Engineer: The target is a DUF1659 domain-containing protein from Bacillales.

Target sequence: MASEVMNSSQLRIEYNHGMDLDGKPIYKAKNYSNLKTTATPDDILNVSIAMAGLQQHELVVVQRNSNFDIVSE

Starting antibody Fv, numbered sequentially along each chain: VH: EVQLQQSGAELVRAGSSVKMSCKASGYTFEYHSINWVKQRPGQGLEWIGYIFPGSGLTKYNEKFKGKTTLTVDKSSSTAYMQLRSLTSEDSAVYFCARTQVEGDIRFFDYWGQGTTLTVSS VL: DIQMTQTTSSLSASLGDRVTISCRASQDISNYLNWYQQKPDGTVSLLIYYTSNLASGVPSRFSGSGSGTDYSLTISNLEQEDIATYFCQQNYGGTYTFGGGTKLEIK

Analyst: All structures and binding effects here are predicted, not measured.

Engineer: What comes of heavy aspartate 104 to proline with light alanine 55 to glutamine?

Analyst: The pair ranks far better and becomes the working design. In CDR-H3, Asp104 only grazes target Gln56 and His57, whereas proline packs against both, perhaps also stiffening the loop. Heavy Tyr31 gains contact with target Gly23. Light 55 makes no lasting contact either way, so proline is the likelier cause, though it isn't tested alone.

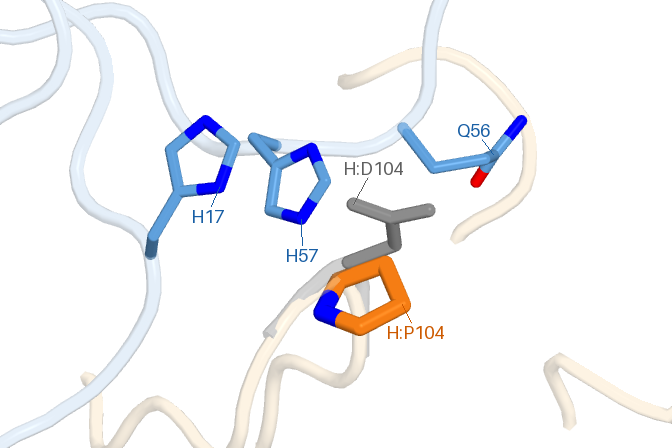
Heavy aspartate 104 to proline beside target His17, Gln56 and His57, with the old side chain gray, the new orange and the target blue. These views use one predicted model apiece and draw its polar contacts as dashes; the text goes by what most predictions agree on, which may be fewer bonds.

Engineer: And heavy serine 33 to histidine, leucine 57 to methionine and arginine 106 to glutamine?

Analyst: They score far below the working design, with no reliable pose. Heavy Ser33 normally hydrogen-bonds to target Glu58, Leu57 rests on target Leu59, Val60 and Val62, and Arg106 bonds to the target's Gln56 backbone. Any of these could be disrupted.

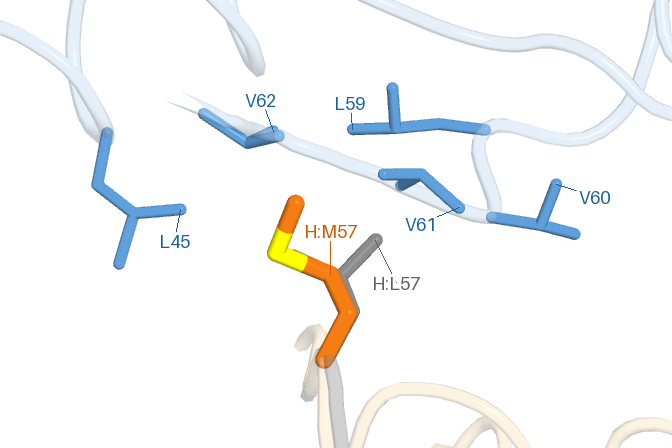
Heavy leucine 57 to methionine, overlaid on the earlier pose near target Leu59, Val60 and Val62.

Engineer: What about heavy valine 101 to methionine and glycine 103 to alanine?

Analyst: That ranks worse. Methionine keeps valine's packing on target Asn16 and Gly18 and reaches Glu58, while alanine settles against target His17, which glycine only brushes. The added contacts don't explain the decline.

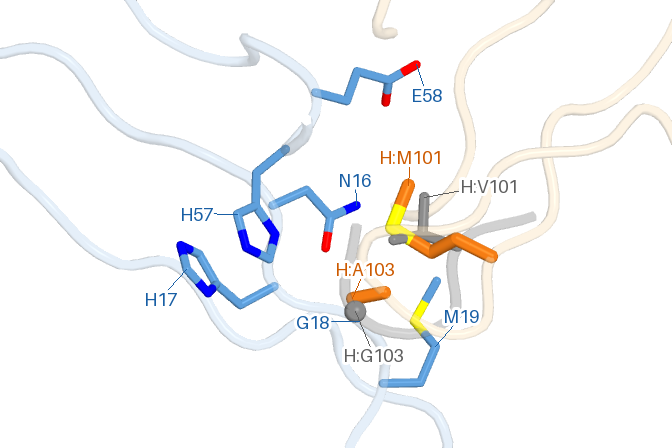
Heavy valine 101 to methionine and glycine 103 to alanine near target Asn16, His17, Gly18 and Glu58.

Engineer: Suppose heavy glycine 103 to aspartate comes with light tyrosine 32 to phenylalanine?

Analyst: This is predicted to weaken binding. Aspartate gains hydrogen bonds to target His17 and His57, and phenylalanine still packs on target Gln56. However, light Gly93 loses its backbone bond to Gln56, which may outweigh the gains.

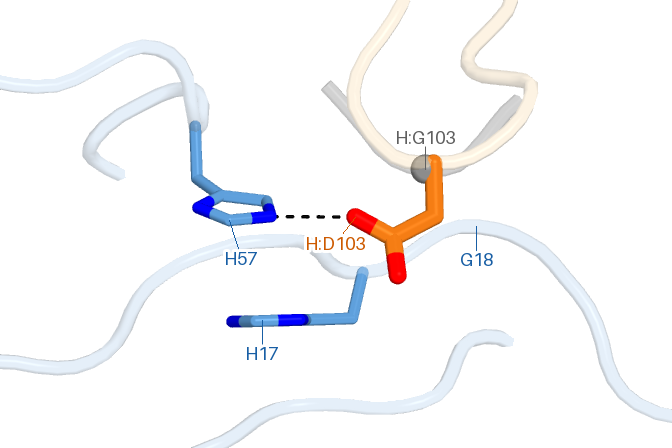
Heavy glycine 103 to aspartate beside target His17 and His57.

Engineer: How about heavy tyrosine 31 to aspartate and light tyrosine 96 to tryptophan?

Analyst: The variant is far inferior by the score, and its pose is uncertain. Heavy Tyr31 lies across target Gly23, Lys24 and Pro25, a surface aspartate is probably too small to cover. Light Tyr96 only skims target Glu58, but a larger ring might crowd it.

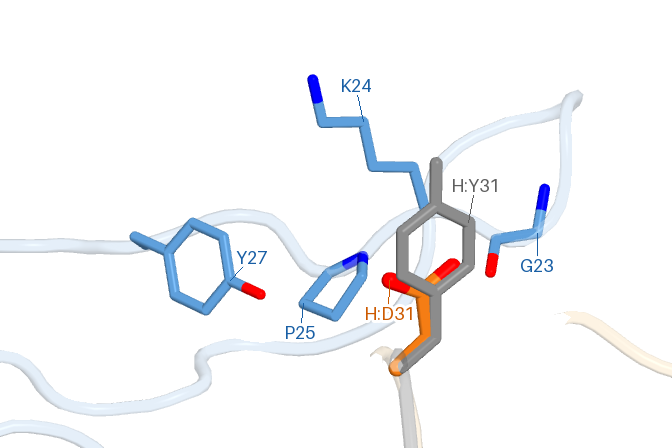
Heavy tyrosine 31 to aspartate, overlaid on the earlier pose near target Gly23, Lys24 and Pro25.

Engineer: And heavy valine 101 to glutamate with light glycine 93 to aspartate?

Analyst: They are predicted to impair binding severely. Glutamate hydrogen-bonds to target Asn16 but sits near target Glu58, where like charges probably repel. Light 93 loses its backbone bond to target Gln56, though light Tyr92 picks one up, and heavy Tyr31 leaves target Gly23.

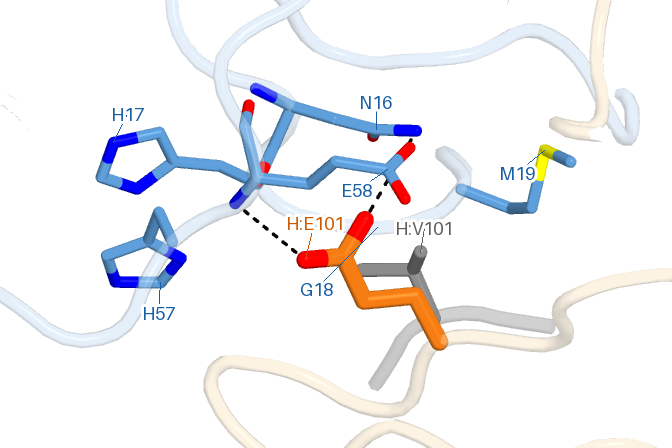
Heavy valine 101 to glutamate near target Asn16 and Glu58.

Engineer: What follows from heavy histidine 32 to tyrosine and phenylalanine 52 to glutamine?

Analyst: A far worse ranking, without a dependable pose. Heavy His32 ordinarily packs on target Met19, and Phe52 on target Tyr27 and Val60. Polar glutamine may suit that hydrophobic patch poorly, or tyrosine may be too large at 32.

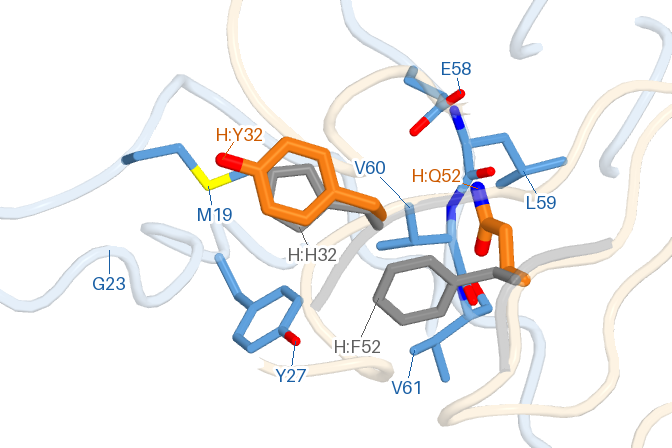
Heavy histidine 32 to tyrosine and phenylalanine 52 to glutamine, overlaid on the earlier pose near target Met19, Tyr27 and Val60.

Engineer: Take heavy phenylalanine 52 to tyrosine, light tyrosine 92 to glutamate and light tyrosine 96 to phenylalanine.

Analyst: They score about level, so the working design stays. Heavy Tyr52 preserves the ring's packing and adds a hydrogen bond to target Tyr27. Light 92 gives up most of its packing on target Gln56, and light 96 its faint touch on target Glu58. Gains and losses may cancel.

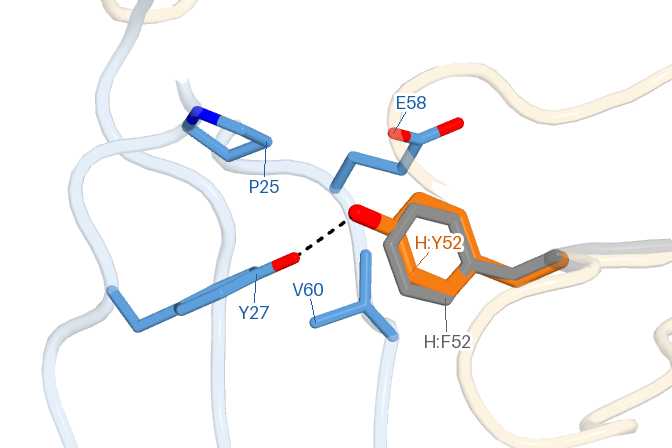
Heavy phenylalanine 52 to tyrosine beside target Tyr27 and Val60.

Engineer: What about heavy tyrosine 50 to leucine, heavy glycine 103 to threonine and light tyrosine 92 to serine?

Analyst: These rank far worse, leaving the pose unresolved. Heavy Tyr50 packs on target Glu58 and hydrogen-bonds to the target's Leu59 backbone, a bond leucine's side chain cannot make. Serine removes a ring from beside target Gln56, and threonine may constrain CDR-H3.

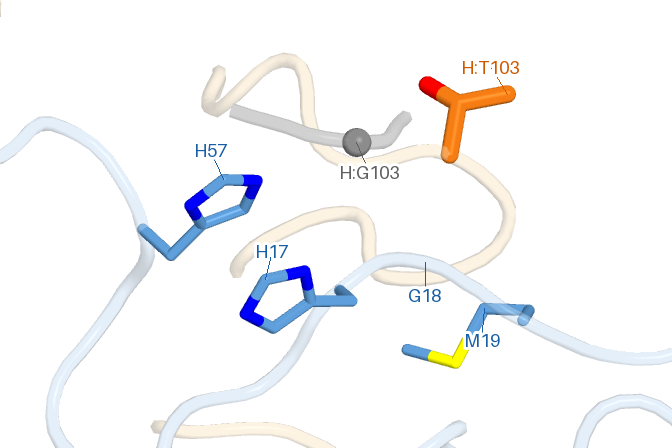
Heavy glycine 103 to threonine, overlaid on the earlier pose near target His17 and His57.

Engineer: And heavy leucine 57 to aspartate, valine 101 to aspartate and proline 104 to glutamine?

Analyst: Predicted binding weakens sharply, and no trustworthy pose emerges. Plausibly, charge suits neither the hydrophobic patch under heavy 57 nor the spot near target Glu58 at heavy 101. Proline's fit against target Gln56 and His57 is also at stake.

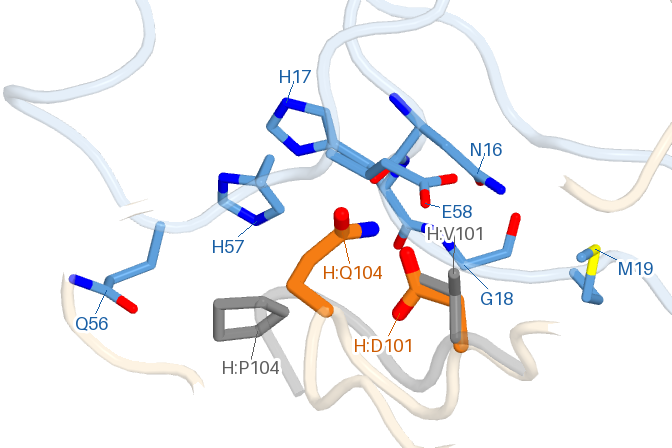
Heavy proline 104 to glutamine and valine 101 to aspartate, overlaid on the earlier pose near target Gln56, His57 and Glu58.

Engineer: How do heavy serine 33 to aspartate and light tyrosine 92 to leucine fare?

Analyst: They score far below the working design, with no settled pose. Aspartate swaps a hydrogen-bond donor to target Glu58 for a like charge. That looks the likelier problem, since light 92 loses its ring in round eight without a net cost.

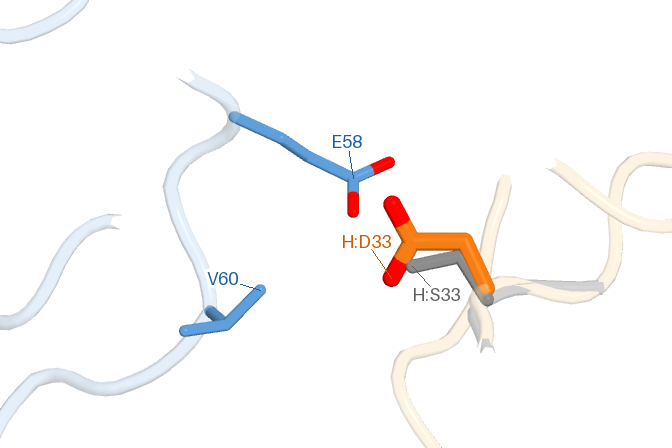
Heavy serine 33 to aspartate, overlaid on the earlier pose near target Glu58.

Engineer: What of heavy tyrosine 31 to methionine and valine 101 to serine?

Analyst: The pair is far inferior by the score. Methionine holds target Pro25 but loses Gly23 and Lys24, and serine scarcely reaches target Asn16 and Gly18. Both sites seem to need fuller coverage.

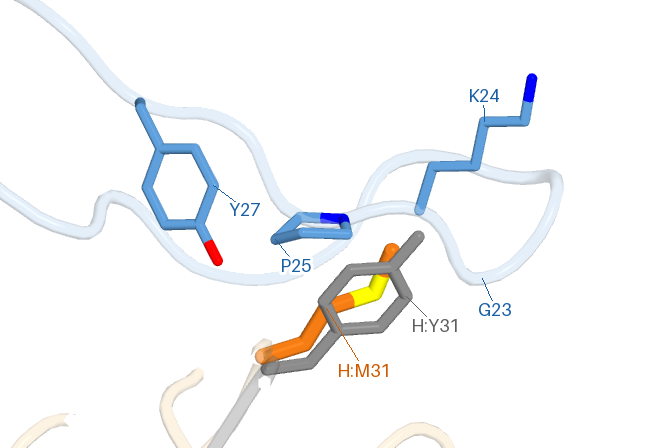
Heavy tyrosine 31 to methionine near target Gly23, Lys24 and Pro25.

Engineer: And heavy valine 101 to asparagine, heavy arginine 106 to asparagine and light asparagine 91 to lysine?

Analyst: Together they are predicted to improve binding and become the working design. Heavy Asn101 trades packing on target Gly18 for a hydrogen bond to target Asn16, without adding charge. Heavy 106 gives up its bond to the target's Gln56 backbone and most contact with Glu58. Light 91, previously just skimming Gln56, now bonds to that backbone and may compensate. No single mutation can be credited.

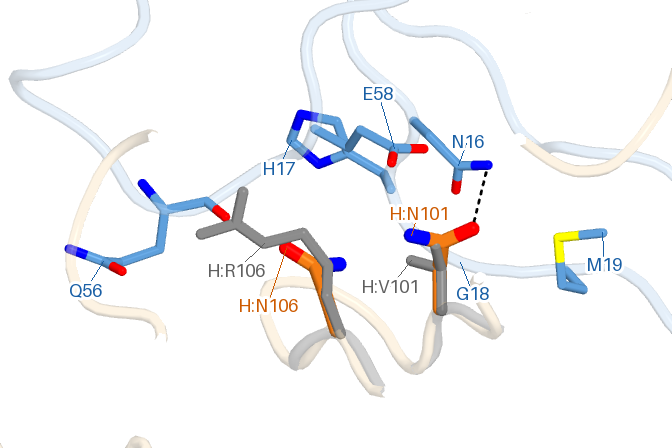
Heavy valine 101 to asparagine and arginine 106 to asparagine near target Asn16, Gln56 and Glu58.

Engineer: What happens with heavy leucine 57 to methionine and glycine 103 to asparagine?

Analyst: They rank far worse than the new working design, and the pose is unreliable. Leucine's branched shape may fit target Leu59, Val60 and Val62 better, or the loop may need glycine's flexibility. The two effects can't be separated.

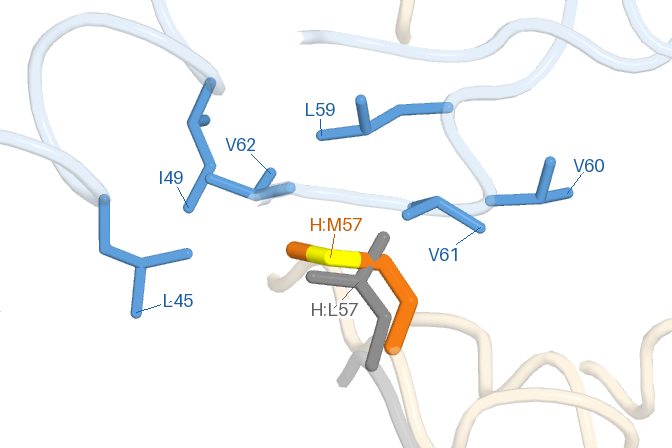
Heavy leucine 57 to methionine near target Leu59, Val60 and Val62.

Engineer: And light tyrosine 32 to methionine with light glycine 94 to serine?

Analyst: That is predicted to weaken binding. Methionine loses the ring's packing on target Gln56, while light 94 still only brushes target Gly53. The hydrogen bonds from heavy Asn101 and light Lys91 also disappear, suggesting a wider shift.

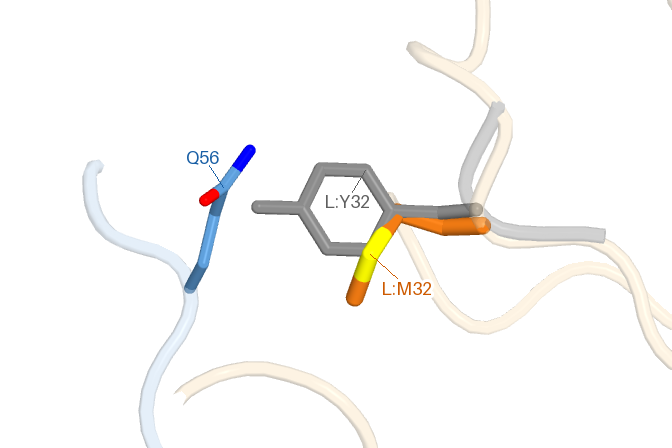
Light tyrosine 32 to methionine beside target Gln56.

Engineer: What about heavy threonine 58 to alanine, heavy asparagine 101 to valine and light glycine 93 to leucine?

Analyst: They rank about the same, so none is kept. Valine trades the bond to target Asn16 for packing on Gly18. Leucine exchanges the backbone bond to target Gln56 for packing on Leu54 and Gln55. Heavy 58 still grazes target Ile49, which heavy Lys59 now packs against, while heavy Pro104 loses target Gln56.

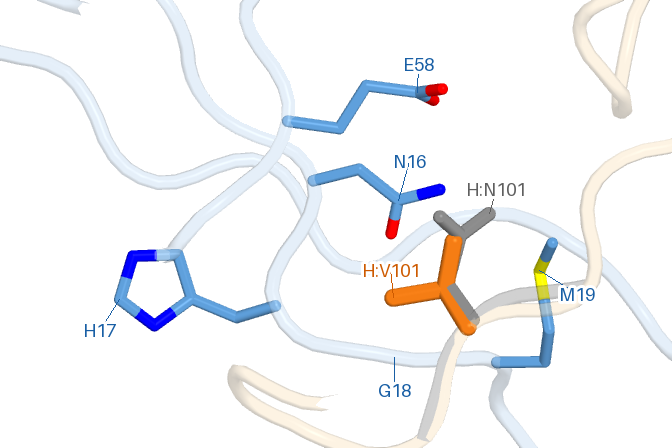
Heavy asparagine 101 to valine near target Asn16 and Gly18.

Engineer: Which design is best overall?

Analyst: The one from round thirteen, with heavy Asn101, Pro104 and Asn106 and light Gln55 and Lys91. It ranks far better than the start, and its interface is confidently predicted.

Final sequence: VH: EVQLQQSGAELVRAGSSVKMSCKASGYTFEYHSINWVKQRPGQGLEWIGYIFPGSGLTKYNEKFKGKTTLTVDKSSSTAYMQLRSLTSEDSAVYFCARTQNEGPINFFDYWGQGTTLTVSS VL: DIQMTQTTSSLSASLGDRVTISCRASQDISNYLNWYQQKPDGTVSLLIYYTSNLQSGVPSRFSGSGSGTDYSLTISNLEQEDIATYFCQQKYGGTYTFGGGTKLEIK

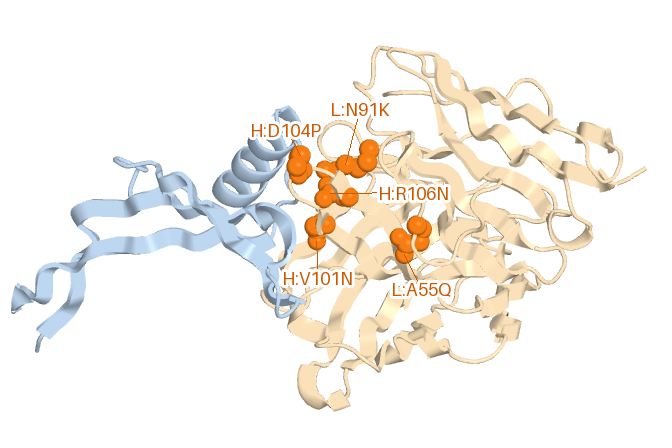
The final complex, with the target pale blue, the binder pale orange and changed side chains as orange spheres.

Engineer: So what does this target want from a binder?

Analyst: The predictions favor aromatic rings at heavy 31, over target Gly23 to Pro25, and heavy 52, against target Tyr27 and Val60. They favor heavy His32 on target Met19 and heavy Leu57 on the hydrophobic patch around target Val60. Heavy Ser33 supplies a hydrogen bond to target Glu58, and heavy Tyr50 and Ser55 bond to the nearby backbone. Target Gln56 is best surrounded by heavy Pro104 and light Tyr32, Lys91, Tyr92 and Gly93. Heavy 101 suits neutral asparagine or valine.

They disfavor acidic residues near target Glu58, at heavy 33 or 101, and every tested replacement of heavy Gly103, even those that add contacts. Since the mutations come in groups, each single-position preference remains an inference.